# A minibinder against bacterial nucleoside 2-deoxyribosyltransferase

The target is a bacterial nucleoside 2-deoxyribosyltransferase.

Target sequence: MKRVIYIAGPMTGIEHFNRPAFHAKAQELEKQGWIVINPATLPLGLRQEQYMDICLAMVRSADYVVMLDGWEQSTGANAEYALAISLGHTIYDESMRLLLPYQVQVIAA

Starting binder sequence: MKKDLTVEEFIEFYKKYIDKPVYEGLKEFMKISNKKSKDFVVYLGAYIVFKALGIKYTEKELRKKLEKIRKRI

Folding the sequences together gives this model.
Amino acid sequence: MKRVIYIAGPMTGIEHFNRPAFHAKAQELEKQGWIVINPATLPLGLRQEQYMDICLAMVRSADYVVMLDGWEQSTGANAEYALAISLGHTIYDESMRLLLPYQVQVIAA
Amino acid sequence: MKKDLTVEEFIEFYKKYIDKPVYEGLKEFMKISNKKSKDFVVYLGAYIVFKALGIKYTEKELRKKLEKIRKRI
């Protein structure tokens, strides 16, 4: 079974749009046997709406999501997180620890 | 600090932004929402699912889903 993971995290307002962090994480995951969907491979210069449309489709295509540190402050990463929760994806933090879904915790209690 | 968004406030947001470009609604949602609220990801997910999956929740469906969360607060 192939394991497909999307990398989500902050890009706007960071030097080089934080692309080195995305590429480094992608390389790490590939060495571990993951099939990686890395949004940092997208061209520069798209409109924010275009990036969001593409990245939400990338999230839909993955089975797993990893949230890079600092994602909580990123508008786009929060949208990707919310979609991943809604689709039932397995979500990791950057250290590859499970992130608990708030929706599941609220409903289960 | 920031107050939790009420169900009524979210429904008004949803109705206003469901047919607008997603990034426009997302920016507004982030302005009005409390990221620390248990409801944050549920509200955001309900809005984003339309743009990703084409699923629009009716006001009745939204109220029903969100009432369970409010009873636990």

All structures and effects described here are a model's predictions, plausible but untested by experiment.

## The central patch and its borders

The first mutation, L44F in the binder's third helix, is predicted to weaken binding greatly relative to the starting design. L44 rests against target N78 and A82, whereas the phenylalanine mutant cannot be placed reliably on the target. Both side chains are nonpolar, so the likely difficulty is shape: a broad, rigid ring may not fit where leucine does.

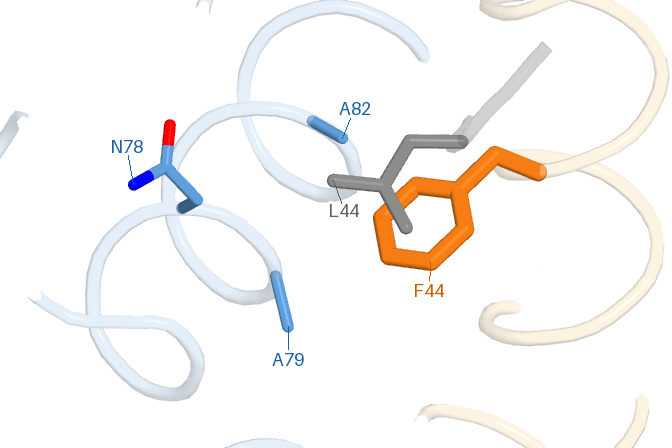
Binder L44F near target N78, A79 and A82, with the old side chain gray, the new one orange and target residues blue. In every panel, a dashed line is a polar contact in that particular model; the text goes by what most predictions agree on, which may be fewer bonds.

L26Q, in the binder's second helix, is computed to be highly unfavorable. The leucine lies against target T75 and A79, and with glutamine no well-defined complex emerges. The methyl groups of threonine and alanine suit a hydrocarbon partner, and an amide placed there probably loses water without finding enough hydrogen bonds in return.

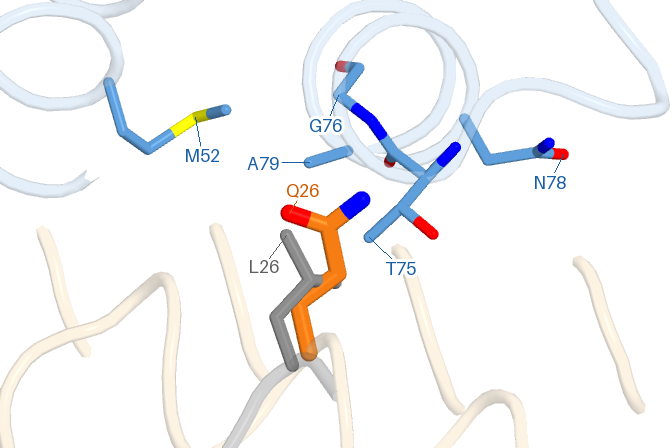
Binder L26Q, laid onto the earlier design's pose, with target M52, T75, G76, N78 and A79.

The V22N mutant, altered one turn earlier in the same helix, is predicted to bind worse. Binder V22 makes a backbone hydrogen bond to target E49, while the mutant's position on the target is uncertain. Asparagine has the same backbone atoms, so that bond alone does not explain the result. Its polar side chain may be a poor neighbor for target M52 and L56.

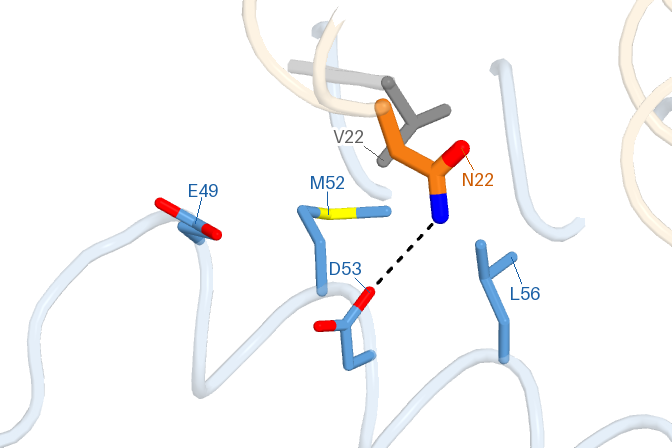
Binder V22N with target E49, M52, D53 and L56.

Shortening a lysine in a binder loop, K35A, is predicted to weaken binding. K35 donates a hydrogen bond to the backbone of target E72. Alanine has neither the reach nor the amino group for this, and losing the tether may be why the model finds no dependable binding mode.

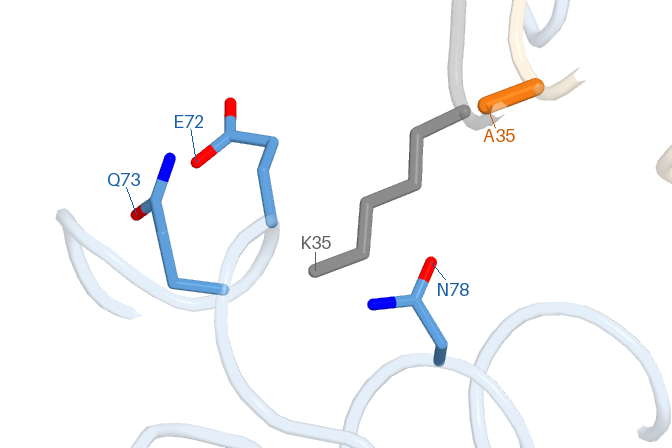
Binder K35A beside target E72, Q73 and N78.

M30K, back in the second helix, is computed to be unfavorable. Binder M30 leans on target T75 and N78, but the mutant has no convincing docked arrangement. Lysine is long and flexible like methionine, which suggests that its charge is the liability in a partly covered site. The starting design remains the best design so far.

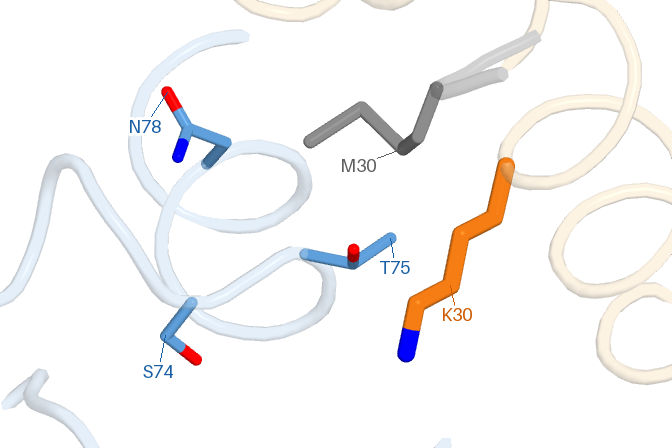
Binder M30K with target S74, T75 and N78.

With L44Y, the design is predicted to bind far worse. The fit of binder L44 against target N78 and A82 again gives way to an ill-defined complex. Tyrosine's hydroxyl could in principle pair with N78, but the similar outcomes of both aromatic residues point to the ring as the obstacle.

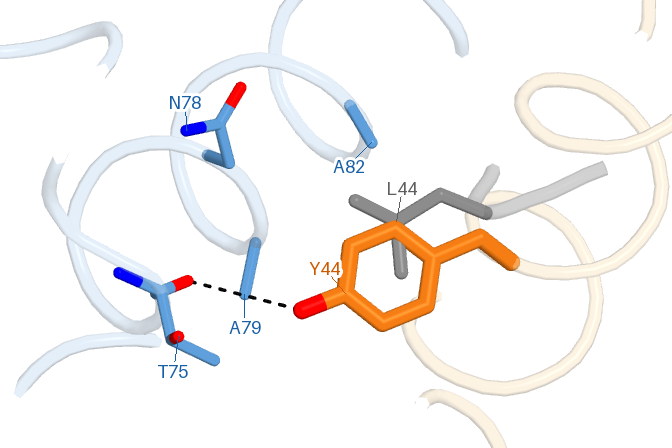
Binder L44Y among target T75, N78, A79 and A82.

## Around target L56 and S86

A52V, in the binder's third helix, is predicted to strengthen binding. The alanine touches target L83 and makes a backbone hydrogen bond to target R60, while the valine settles against target L56. Its two extra methyl groups plausibly cover more of this nonpolar surface.

The second helix adjusts too. Binder V22 and Y23 lose their backbone hydrogen bonds to target E49, but V22 now meets target L56, and Y23 lies against target E49 and M52. The benefit may therefore be spread over several residues. A52V is carried forward.

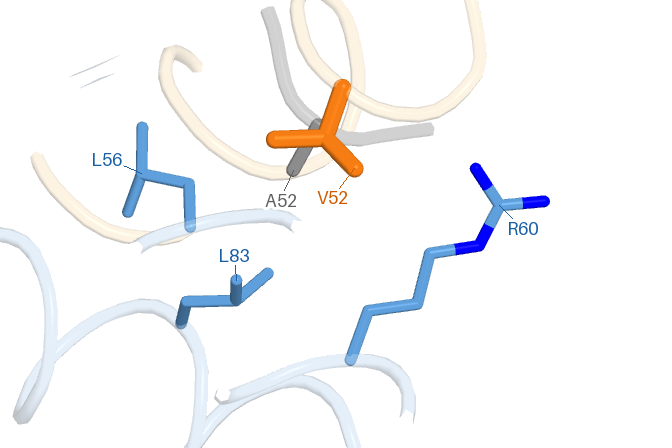
Binder A52V with target L56, R60 and L83.

Reversing a charge in the binder's fourth helix, R72E, leaves predicted binding about the same. The arginine forms a hydrogen bond with the backbone of target S86, whereas the glutamate only grazes target V106. The binder shifts, bringing its L53 against target R60. Either the lost bond is worth little or the new contact offsets it. R72 is retained.

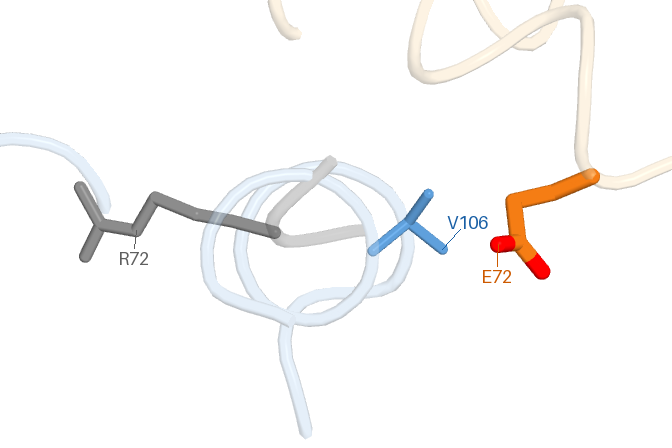
Binder R72E near target V106, with the old binder laid onto the new pose.

G45L, in the middle of the third helix, is computed to be strongly unfavorable. Binder G45 makes only glancing contact with target A82 and S86, and the leucine mutant yields no trustworthy placement. Sparse contact at a glycine need not mean spare room. The lack of a side chain probably lets the binder and target helices approach closely, and leucine would wedge them apart.

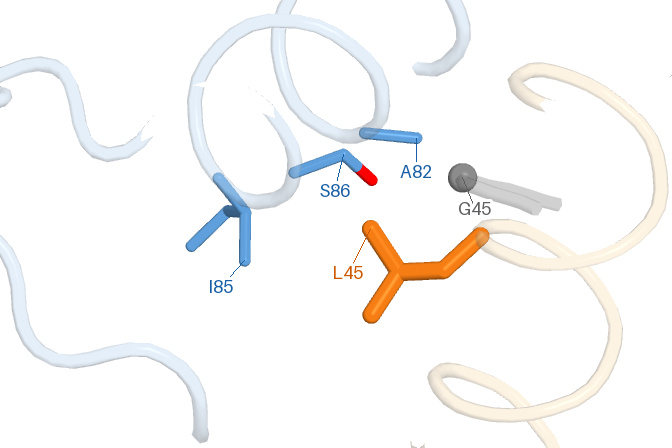
Binder G45L facing target A82, I85 and S86.

## Opposite target A79 and A82

The L26I mutant is predicted to bind better than the best design so far. In that design, binder L26 contacts target M52, T75 and A79. Isoleucine keeps M52 and A79 but gives up T75, and binder L44 loses its contact with target N78. These losses do not explain the gain, although a side chain that stays nonpolar and branches nearer the backbone may sit more comfortably here. L26I is kept alongside A52V.

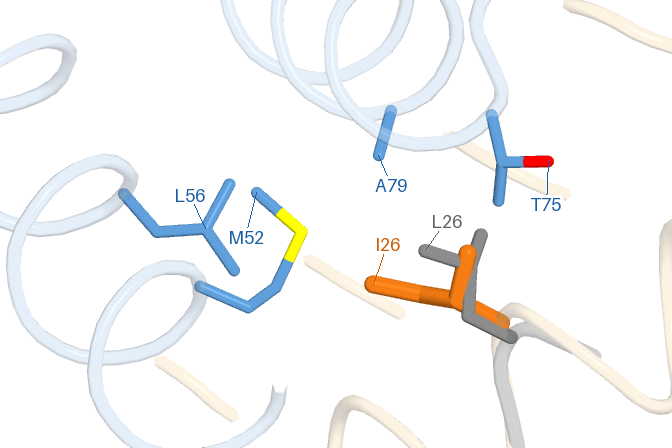
Binder L26I with target M52, L56, T75 and A79.

L44V is predicted to weaken binding sharply. Valine still touches target A82, as leucine does, but the binder changes position. Its V41 loses contact with A82, while its R72 gains a hydrogen bond to the backbone of target S86 and its I73 meets target I85.

The shorter side chain probably leaves the center underfilled, and the added peripheral contacts do not appear to compensate. Taken with the aromatic mutants, this suggests that position 44 needs something close to leucine's size and shape. L44 stays.

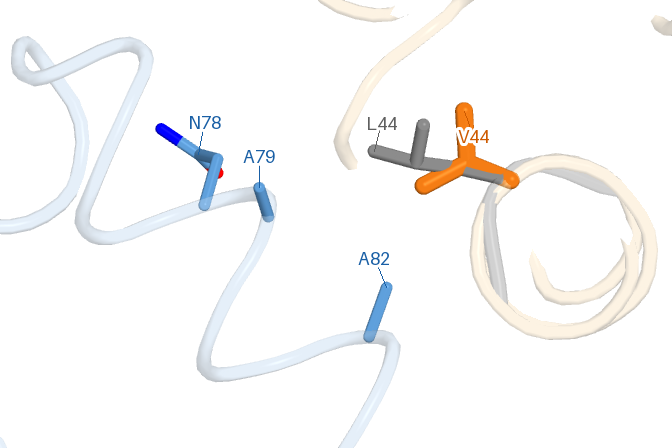
Binder L44V beside target N78, A79 and A82.

## The rim of the interface

R72L is computed to be roughly neutral. In the best design so far, binder R72 merely brushes target Q103, and leucine instead rests on target S86. With positive, negative and nonpolar side chains all faring alike in their comparisons, this position seems to contribute little in these designs. The mutation is not adopted.

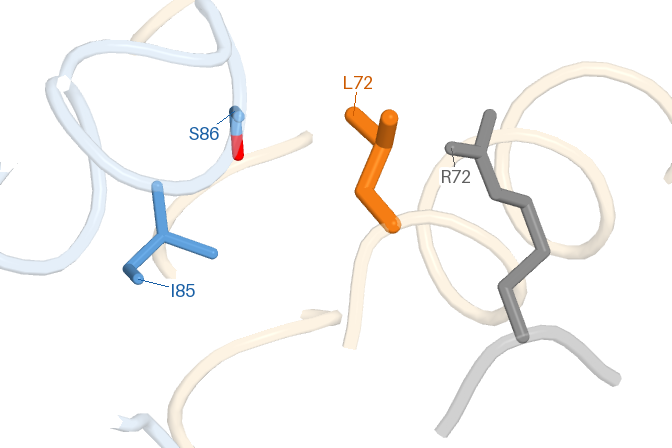
Binder R72L with target I85 and S86, the old binder laid onto the new pose.

Predicted binding is essentially unchanged by L53H, at the end of the binder's third helix. Leucine lightly touches target R60, and histidine makes equally faint contact with target R60 and L87. Elsewhere, binder M30 comes to rest against target N78. Position 53 is probably exposed enough to accept a more polar side chain without cost, and the leucine is retained.

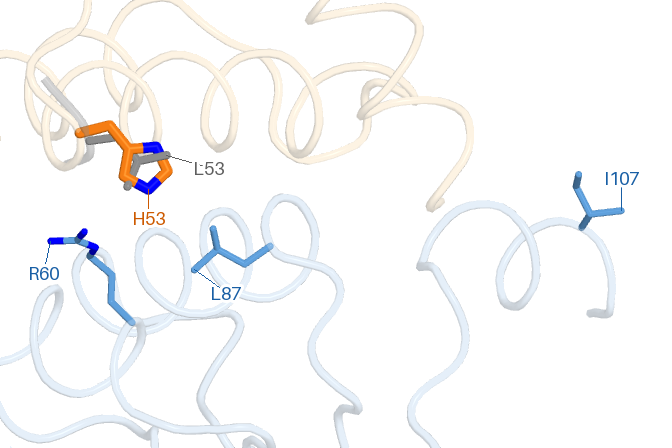
Binder L53H near target R60, L87 and I107.

The Y23Q mutant, changed in the second helix, is predicted to bind much worse. Binder Y23 spreads across target Q48, E49 and M52, but glutamine holds on to E49 alone. New contacts at the binder's far end, I69 with target S86 and I73 with target P101, do not make up the difference. The broad aromatic face likely covers this stretch of target helix in a way that a slim amide cannot, and Y23 stays.

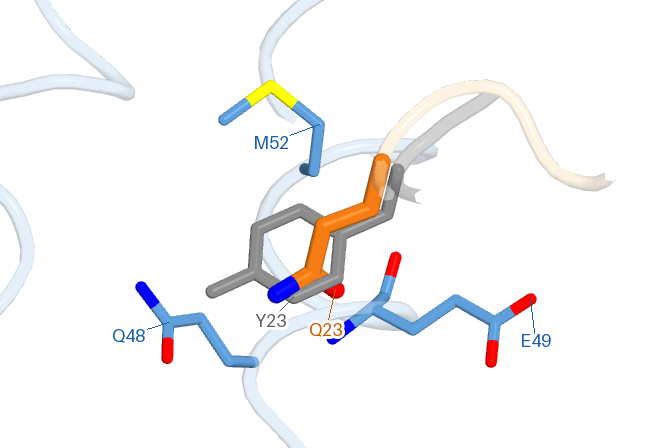
Binder Y23Q with target Q48, E49 and M52.

## Around target L83

I48F, in the third helix, is computed to be very unfavorable. Binder I48 nestles among target L56, A79 and L83, and with phenylalanine the model cannot settle on a credible complex. As at binder position 44, a hydrophobic site seems to select for shape, and the ring probably overfills it. The isoleucine is kept.

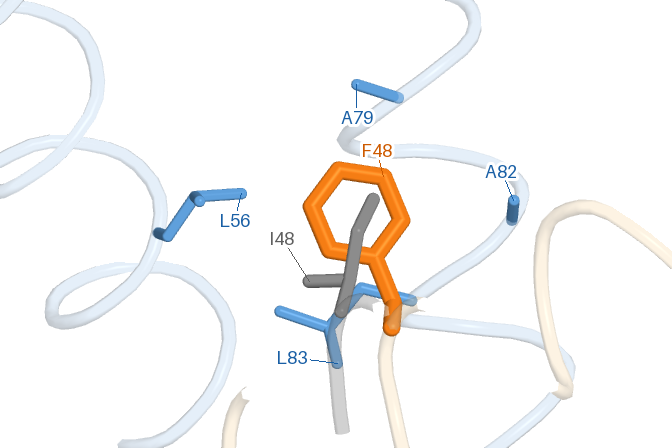
Binder I48F among target L56, A79, A82 and L83.

At the neighboring binder position, V49E is predicted to strengthen binding greatly. Valine only skims target L83, S86 and L87. The longer glutamate lies against all three and forms a hydrogen bond with S86. Its methylene groups plausibly suit the two leucines, while its carboxylate supplies a polar partner for the serine.

The binder also shifts and engages its fourth helix. Binder K65 makes a hydrogen bond to the backbone of target S86, binder I69 rests against the same serine, and binder R72 bonds to the backbone of target I85. The improvement may reflect this repositioning as well as the glutamate's own contacts. V49E is carried forward.

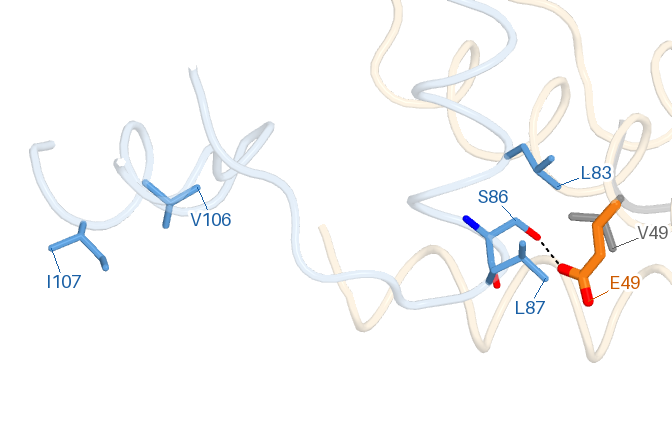
Binder V49E with target L83, S86, L87, V106 and I107.

## The interface as a whole

The best design overall combines L26I, V49E and A52V, and it is predicted to bind far better than the starting design, with a confidently modelled interface.

Final binder sequence: MKKDLTVEEFIEFYKKYIDKPVYEGIKEFMKISNKKSKDFVVYLGAYIEFKVLGIKYTEKELRKKLEKIRKRI

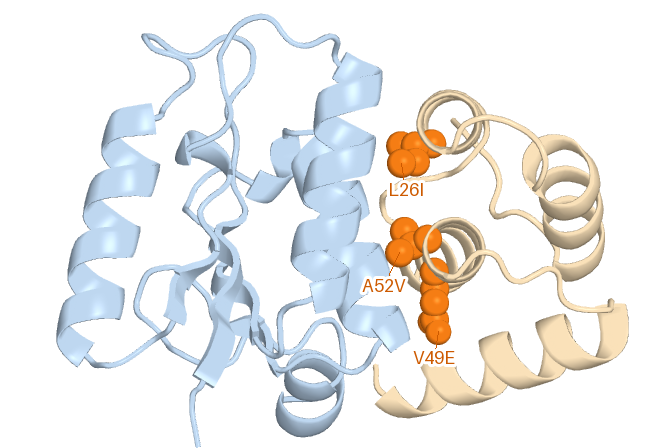
The final complex, with the target pale blue, the binder pale orange and side chains that differ from the start as orange spheres.

The predictions favor a closely fitted aliphatic surface against target M52, L56, A79, A82 and L83. On the binder, this means isoleucine at 26 and 48, leucine at 44 and valine at 22 and 52, with glycine at 45 where the helices appear to pass closely. Around this center they favor the binder's aromatic Y23, uncharged M30, a lysine at 35 that reaches the backbone of target E72, and a glutamate at 49 that engages target S86.

The changes to avoid, by the same predictions, are aromatic rings at binder positions 44 and 48, a shorter side chain at 44 or 35, bulk at 45, and polar or charged replacements like those tried at 22, 23, 26 and 30. Binder positions 53 and 72 tolerate the substitutions examined, but both make closer contacts in the final design, where that tolerance is untested.